A binder for this site has to cover greasy side chains without stranding the polar ones among them. Leucines and an alanine share a helical surface with charged and amide groups, while nearby loops present a tryptophan and an aspartate. The target is a DNA polymerase beta domain protein region from the Terrabacteria group, possibly one domain of a larger protein, and the binder is a nanobody. Every structure and binding effect described here is predicted by computation, not measured.

Target sequence: MIEELLVEARQQLLDSELERILPLLEEEYAADAVYLFGSAATGDVHQWSDLDLVIIKETDQRFLDRIKDVIELVQPQVGMDIIVYTPQEFGRLSEERPFVREEILAKSKVLCAK

Starting nanobody: QVKLEESGGGLVQAGRSLRLSCAASEHLDTIDILGWFRQAPGKERESVAVIVTSLDTTSYADSVKGRFTISRDNAKKTLYLQMNSLKPEDTAVYYCAAFHDRGSSYDSWGQGTQVTVSS

Structure prediction before any mutation:
Amino acid sequence: MIEELLVEARQQLLDSELERILPLLEEEYAADAVYLFGSAATGDVHQWSDLDLVIIKETDQRFLDRIKDVIELVQPQVGMDIIVYTPQEFGRLSEERPFVREEILAKSKVLCAK
Amino acid sequence: QVKLEESGGGLVQAGRSLRLSCAASEHLDTIDILGWFRQAPGKERESVAVIVTSLDTTSYADSVKGRFTISRDNAKKTLYLQMNSLKPEDTAVYYCAAFHDRGSSYDSWGQGTQVTVSS
């Protein structure tokens, strides 16, 4: 099928991008944790699959400014969706939203955690 | 959008070799994935070989492993498919394709070149 080699190639690109950006997020951004979600985390990769990241970082920045700083730091080479929560925000959402907890935490990969 | 033009197809006896070329209108490093695909009459199009340009890694369909080699020449903006030990089952229209994912995701396809392998 046309998809077999393209899926494999896409997976290689996504893996390579994670290897490139994870040190930036850990060391320069000093993220408290990074979670991978979506098709890249579940293995349902297709030819245009994106990286879906949730980053935990203590910060006083406004929500969209956090995302902008991460984008400027990592300079994405693949399609990438980024959300940054503080530990407090993430803790509250996990407790208050069982469906979010079950979908996000149950299907995510932990890429790093302090 | 990148324009792609295949050449090098033709009629060839089984066991012989053929090299396909694909000329691109852009520098190949602007493309994320380059590949060769083929479609035999009455069958779905299938992947033959791909290159991930940033990694310079290649992958092949099981049916062509060891016989076909994908390569490129960045200076000539050209993708190649070297096809050795051709079999009648390799008869198809061969397409090159380019896949972008920086900015807007899109794919581009050539018009195809016919390869016919006689027994």
């Amino acid at each position: 099928m046309i998809e077999e080699l393209l899926v494999e190639a896409r997976q290689q690109l996504l893996d390579s991008e994670l290897e490139r950006i994870l040190p930036l997020l850990e060391e320069e951004y000093a993220a408290d944790a990074v979670y991978l979600f979506g098709s890249a985390a579940t293995g349902d990769v297709h030819q245009w699959s994106d990286l879906d990241l949730v980053i935990i970082k203590e910060t006083d920045q406004r929500f969209l400014d956090r995302i902008k700083d991460v984008i400027e730091l990592v300079q994405p080479q693949v399609g990438m969706d980024i959300i940054v929560y503080t530990p407090q925000e993430f803790g509250r959402l996990s407790e208050e939203r069982p469906f979010v907890r079950e979908e996000i935490l149950a299907k995510s990969k932990v890429l790093c955690a302090k | 959008q990148v324009k792609l033009e295949e050449s090098g197809g033709g009629l060839v006896q089984a066991g012989r070799s053929l090299r396909l070329s694909c000329a691109a209108s852009e520098h190949l490093d602007t493309i994320d994935i380059l590949g060769w695909f083929r479609q035999a009459p009455g069958k779905e199009r299938e992947s033959v070989a791909v290159i991930v340009t940033s990694l310079d890694t290649t992958s092949y369909a099981d049916s062509v492993k060891g016989r076909f080699t994908i390569s490129r020449d960045n200076a000539k903006k050209t993708l190649y498919l070297q096809m050795n030990s051709l079999k009648p089952e390799d008869t198809a229209v061969y397409y090159c394709a380019a896949f972008h994912d920086r900015g807007s995701s899109y794919d581009s396809w050539g018009q195809g070149t016919q390869v016919t392998v006689s027994s």

Numbering is sequential along each chain and follows no antibody scheme. At the outset, the nanobody's framework residues F37, R45, S47 and W109 gather around the target's I2, CDR1 and CDR2 face the helical surface, and CDR3 reaches the target's L6, R10 and W48. Each candidate edits the parent sequence, meaning the best design so far, and is compared with it.

## Candidate 1: L55->H and D101->F

Within the binder, L55->H and D101->F sharply decrease predicted affinity. In the parent sequence, L55 of CDR2 rests against the target's Q12 and S16, and D101 of CDR3 forms a salt bridge with the target's R10. Phenylalanine cannot replace that charge pairing, and histidine is more polar than leucine. The candidate has no reliable modelled pose, and either edit could be responsible.

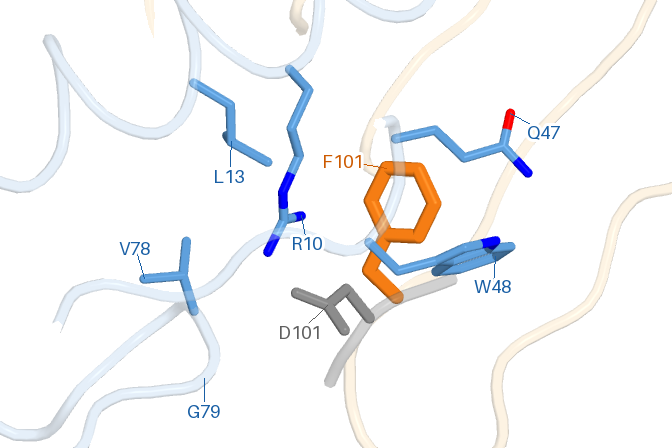
D101->F near target R10, W48 and V78, with the old side chain gray, the new one orange and target residues blue. Throughout, dashed lines are the polar contacts of just the one model drawn; the text goes by what most predictions agree on, which may be fewer bonds.

## Candidate 2: I33->A and S105->T

Swapping in I33->A and S105->T is expected to leave a much weaker binder. I33 of CDR1 covers the target's A9 and L13, while S105 of CDR3 lies against the target's W48. Alanine may leave the helix underfilled, and threonine adds a branch beside the tryptophan, but the placement is too uncertain to check either idea.

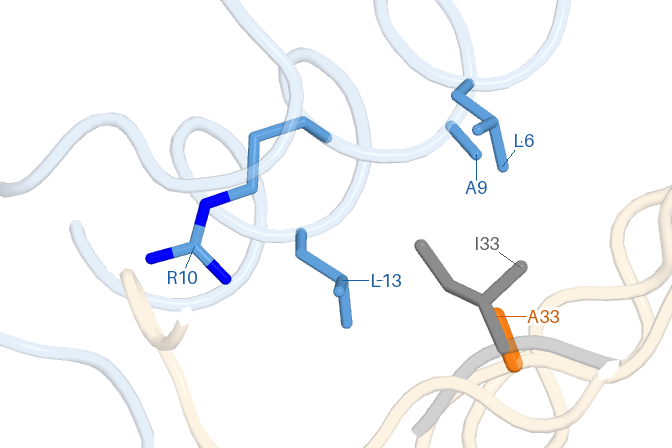
I33->A, overlaid on the parent's pose, with target L6, A9, R10 and L13.

## Candidate 3: F99->Y and D101->F

Against the parent sequence, F99->Y with D101->F is predicted to make a far poorer binder. F99 of CDR3 spans the target's L6 and W48, a nonpolar setting where a tyrosine hydroxyl might lack a partner. The charge facing the target's R10 is also removed again, so the tyrosine cannot be judged separately. No dependable complex emerges.

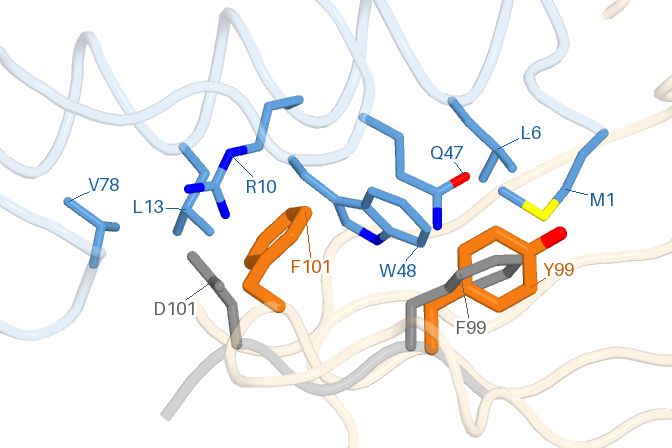
F99->Y and D101->F among target L6, R10, W48 and V78.

## Candidate 4: T57->N and D107->Y

The variant with T57->N and D107->Y loses on predicted affinity. T57 of CDR2 hydrogen bonds to the target's Q12, whereas D107 of CDR3 has no lasting contact with the target. Asparagine can also hydrogen bond, though with a different reach. With the new pose unresolved, the contacts do not reveal the cause.

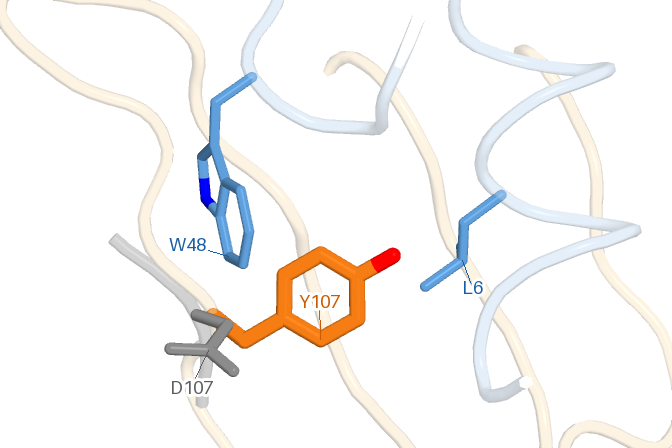
D107->Y with target L6 and W48.

## Candidate 5: I33->V and S54->V

Should I33->V and S54->V be made, modelled recognition of the target deteriorates badly. Valine shortens the binder's side chain over the target's A9 and L13, and it enlarges CDR2 position 54, where serine only grazes that same L13. Both edits look modest, yet the nanobody no longer settles into a credible position.

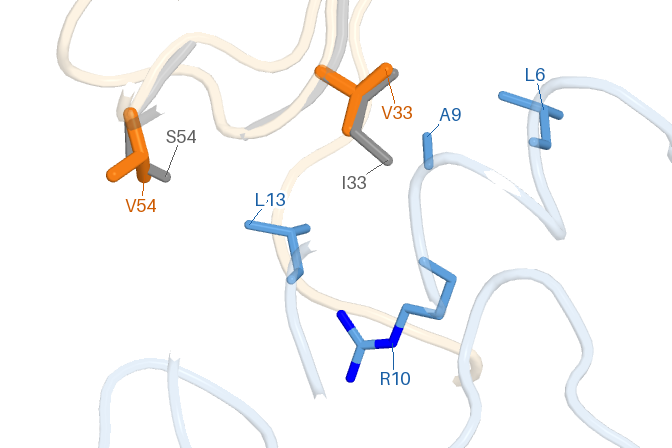
I33->V and S54->V, overlaid on the parent's pose, near target A9 and L13.

## Candidate 6: S54->A and D101->L

With S54->A and D101->L, the binder is predicted to grip the target far worse, and its orientation is unclear. The binder's S54 has little contact to lose, but leucine at 101 cannot form the salt bridge to the target's R10. Every candidate lacking this aspartate has fared badly, which suggests the charge matters, although each carries a second edit.

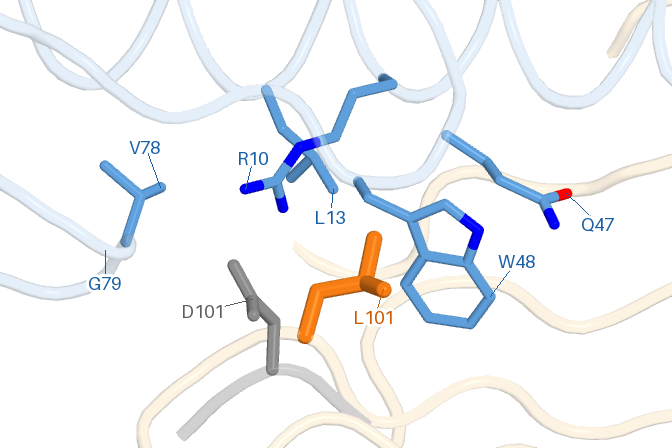
D101->L near target R10, W48, V78 and G79.

## Candidate 7: I33->D and V52->I

Introducing I33->D and V52->I greatly decreases computed affinity. The binder's I33 and V52, the latter in CDR2, both sit on the target's A9 and L13. Burying aspartate there would strip water from a charge, and isoleucine could crowd the shared patch. These remain inferences, since no trustworthy pose is found.

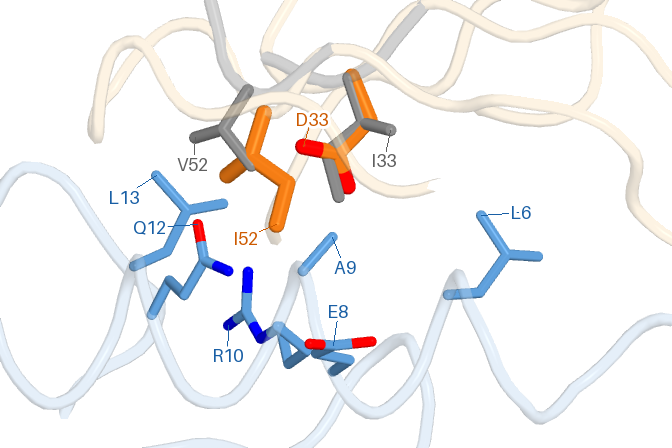
I33->D and V52->I, overlaid on the parent's pose, facing target A9, Q12 and L13.

## Candidate 8: L55->I

Swapping in L55->I alone leaves a much weaker binder in the prediction. Isoleucine is as large and nonpolar as leucine but branches closer to the backbone. In this parent sequence, that may disturb the fit against the target's Q12 and S16, though the model cannot place the candidate well enough to show how.

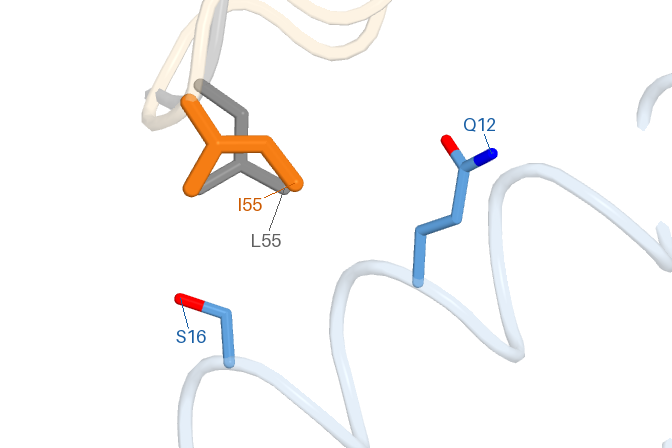
L55->I beside target Q12 and S16.

## Candidate 9: L55->N and R102->V

L55->N with R102->V is predicted to leave a far poorer binder than the parent sequence. Asparagine puts an amide where leucine meets the target's Q12 and S16. Valine removes a long, charged CDR3 side chain that just brushes the target's Q77. The binding geometry becomes doubtful, and the blame cannot be divided.

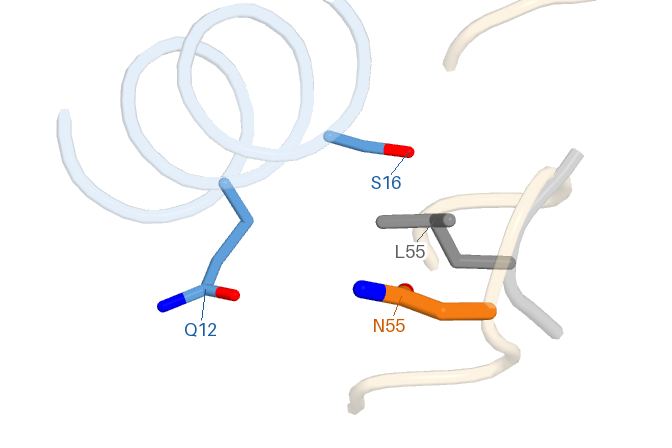
L55->N beside target Q12 and S16.

## Candidate 10: F99->Q and D107->E

Against the parent sequence, the F99->Q and D107->E variant loses on computed affinity. Glutamine gives up the ring lying between the target's L6 and W48, while glutamate keeps the charge at a position without steady contacts. The lost ring is the likelier cause, but there is no firm pose to confirm it.

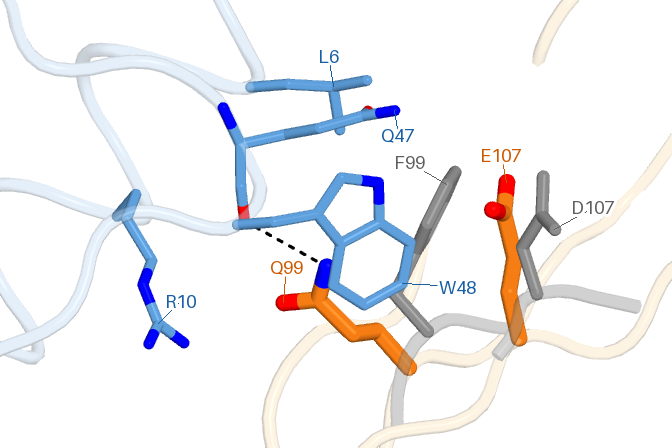
F99->Q and D107->E with target L6, R10, Q47 and W48.

## Candidate 11: S59->L

Should S59->L be made, predicted recognition of the target improves. This CDR2 serine only skims the target's L5, E8 and Q12, whereas leucine settles against its E8, A9 and Q12. Glutamate and glutamine have nonpolar stems beneath their polar tips, so leucine plausibly gains by covering those stems along with the alanine. After a run of discarded edits, this candidate becomes the parent sequence.

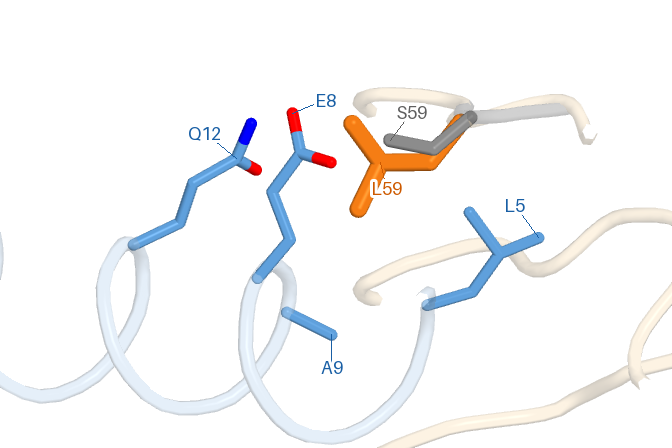
S59->L with target L5, E8, A9 and Q12.

## Candidate 12: L59->Y and Y106->W

With L59->Y and Y106->W, the binder's modelled grip is much worse. A rigid ring replaces the leucine on the target's E8, A9 and Q12, and CDR3 position 106, only lightly touching the target's W48, grows larger. Either ring may be hard to accommodate. No convincing arrangement is found, and L59 stays.

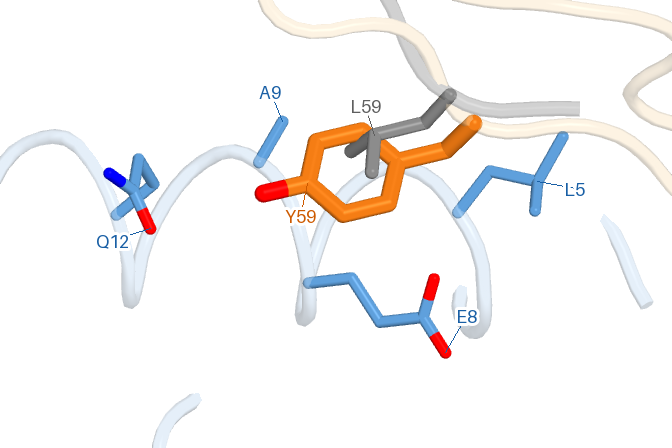
L59->Y with target L5, E8, A9 and Q12.

## Candidate 13: S105->K

Within the binder, S105->K increases predicted affinity. Like serine, lysine lies against the target's W48, but it also hydrogen bonds to that residue's backbone and forms a salt bridge with the target's D50. These gains apparently outweigh bringing a positive charge near the target's R10 and losing the contact between binder W109 and target I2. K105 joins the parent sequence.

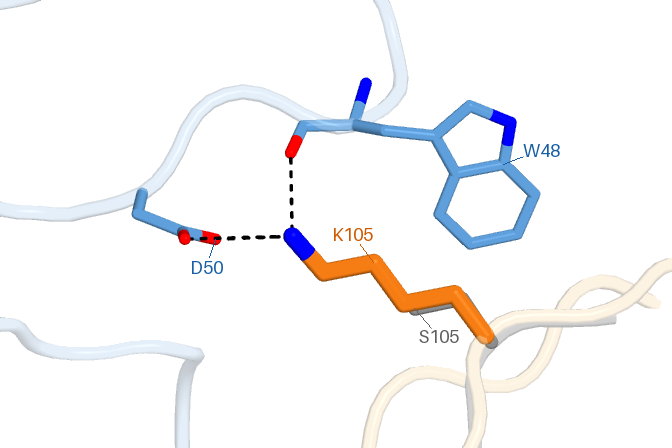
S105->K with target W48 and D50.

## Candidate 14: V50->D and L59->F

Swapping in V50->D and L59->F is expected to weaken binding severely. The binder's V50, in CDR2, touches the target's L5, an unpromising partner for a carboxylate. Phenylalanine again puts a ring where leucine fits against the target's E8 and A9. The docking is unreliable, so neither explanation can be singled out.

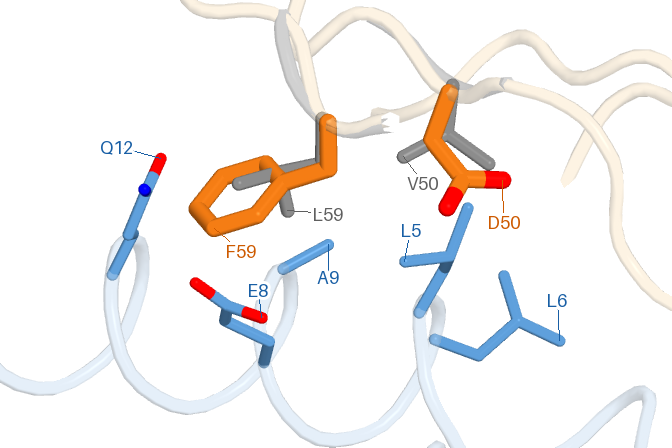
V50->D and L59->F, overlaid on the parent's pose, near target L5, E8 and A9.

## Candidate 15: D32->N and H100->N

Against the parent sequence, D32->N with H100->N is predicted to make a better binder. In CDR1, D32 only grazes the target's L13, while neutral N32 rests on it and hydrogen bonds to the backbone of target Q77. An amide can donate such a bond, which a carboxylate cannot. In CDR3, N100 stays as marginal to the target's W48 as histidine is.

Elsewhere, binder D101 gains close contact with target R10 and V78, binder I33 leaves target L13, and binder K105 loses its backbone hydrogen bond. N32 offers the more visible explanation, but neither edit is tested alone. Both are carried forward.

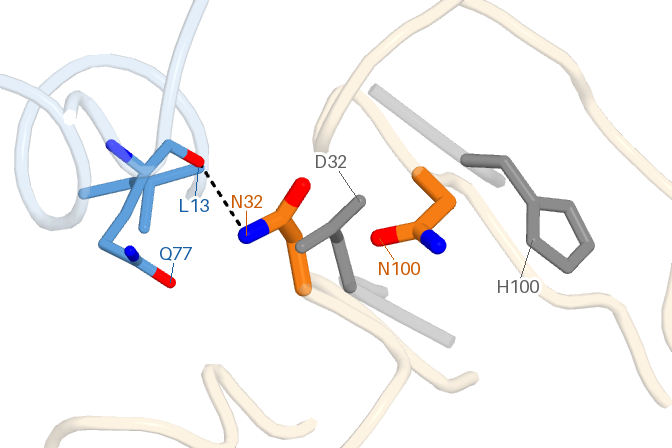
D32->N and H100->N with target L13 and Q77.

## Candidate 16: T53->V and L55->I

The T53->V and L55->I variant wins on predicted affinity. CDR2 position 53 makes no steady target contact before or after. I55 keeps the target's S16 but lets go of its Q12, which also loses the hydrogen bond from binder T57. These contacts do not explain the gain.

L55->I fares very badly in candidate 8, so its effect may depend on V53 or on the edits adopted since. Both edits enter the parent sequence.

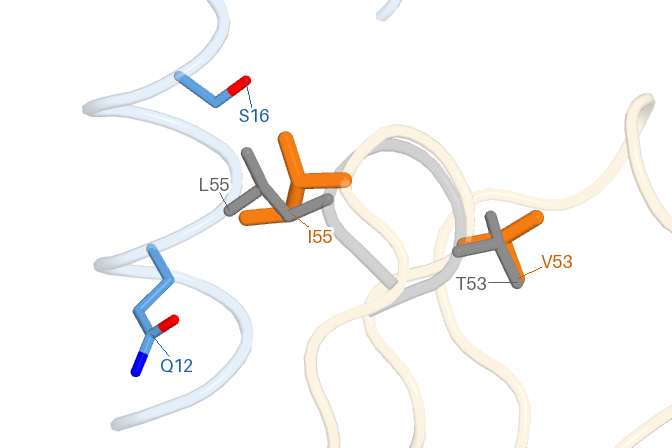
T53->V and L55->I with target Q12 and S16.

## Candidate 17: V50->I and Y106->P

Should V50->I and Y106->P be made, computed recognition deteriorates sharply. The binder's I50 reaches the target's L6 as well as L5, while proline gives up tyrosine's slight contact with the target's W48. Binder I55 picks up target Q12 and L13, and binder I33 shifts from target A9 to L6. Binder N32, however, loses both target L13 and the Q77 backbone bond.

The larger side chain may displace the nanobody, or proline may reshape CDR3. Either way, new contacts can come at the expense of existing ones.

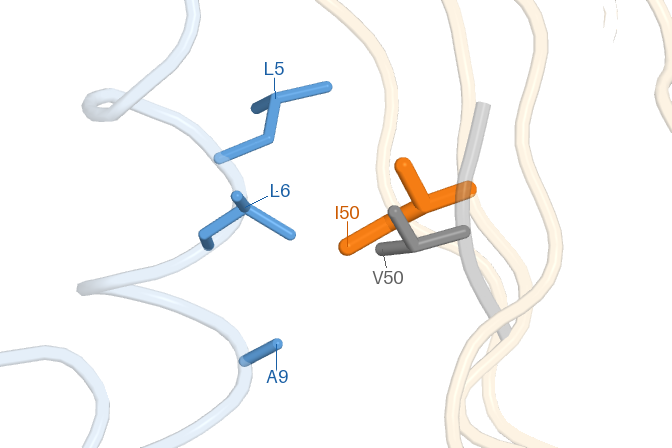
V50->I with target L5, L6 and A9.

## Candidate 18: V50->W and K105->N

With V50->W and K105->N, the binder is predicted to grip far worse. Tryptophan is much bulkier than the valine beside the target's L5. Asparagine has neither lysine's long stem to lay against the target's W48 nor its charge to pair with the target's D50. The complex is poorly defined, and the parent sequence stands.

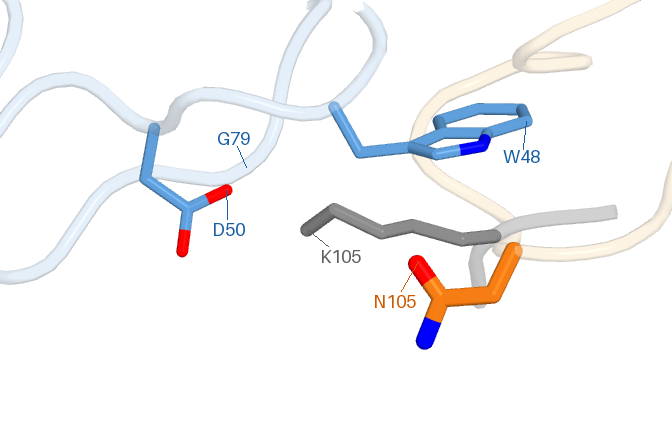
K105->N, overlaid on the parent's pose, with target W48, D50 and G79.

## The resulting design

The best design is candidate 16, carrying D32->N, T53->V, L55->I, S59->L, H100->N and S105->K. It is predicted to bind far better than the starting nanobody, with a confidently modelled interface.

Final nanobody: QVKLEESGGGLVQAGRSLRLSCAASEHLDTINILGWFRQAPGKERESVAVIVVSIDTTLYADSVKGRFTISRDNAKKTLYLQMNSLKPEDTAVYYCAAFNDRGSKYDSWGQGTQVTVSS

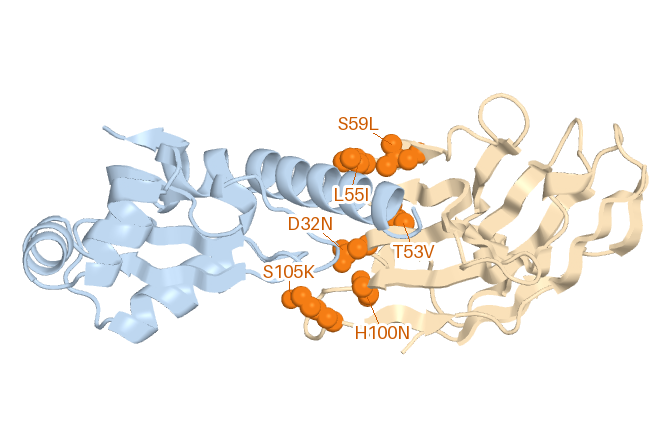
The whole final complex, with the target pale blue, the binder pale orange and side chains that differ from the start as orange spheres.

Along the helical surface, the predictions favor moderately sized nonpolar side chains: binder V50 on target L5, I33 and V52 around target A9, and L59 on target E8 and A9. Binder F99 supplies a ring between target L6 and W48. The unedited framework residues F37, R45 and S47 hold the target's N-terminal end.

Toward the loops, the predictions favor well-placed polar groups. Binder D101 pairs with target R10 and hydrogen bonds to the target's G79 backbone, while binder K105 pairs with target D50, each tolerating a like charge nearby. Binder N32 and R102 both hydrogen bond to target Q77. The clearest individual gains come from leucine at 59 and lysine at 105, whereas isoleucine at 55 is favored only in combination.

On the weaker evidence of paired edits, the predictions argue against removing the binder's charges at 101 and 105, replacing F99, shrinking I33, enlarging V50, putting rings at 59, or placing acids against the target's nonpolar helical patch.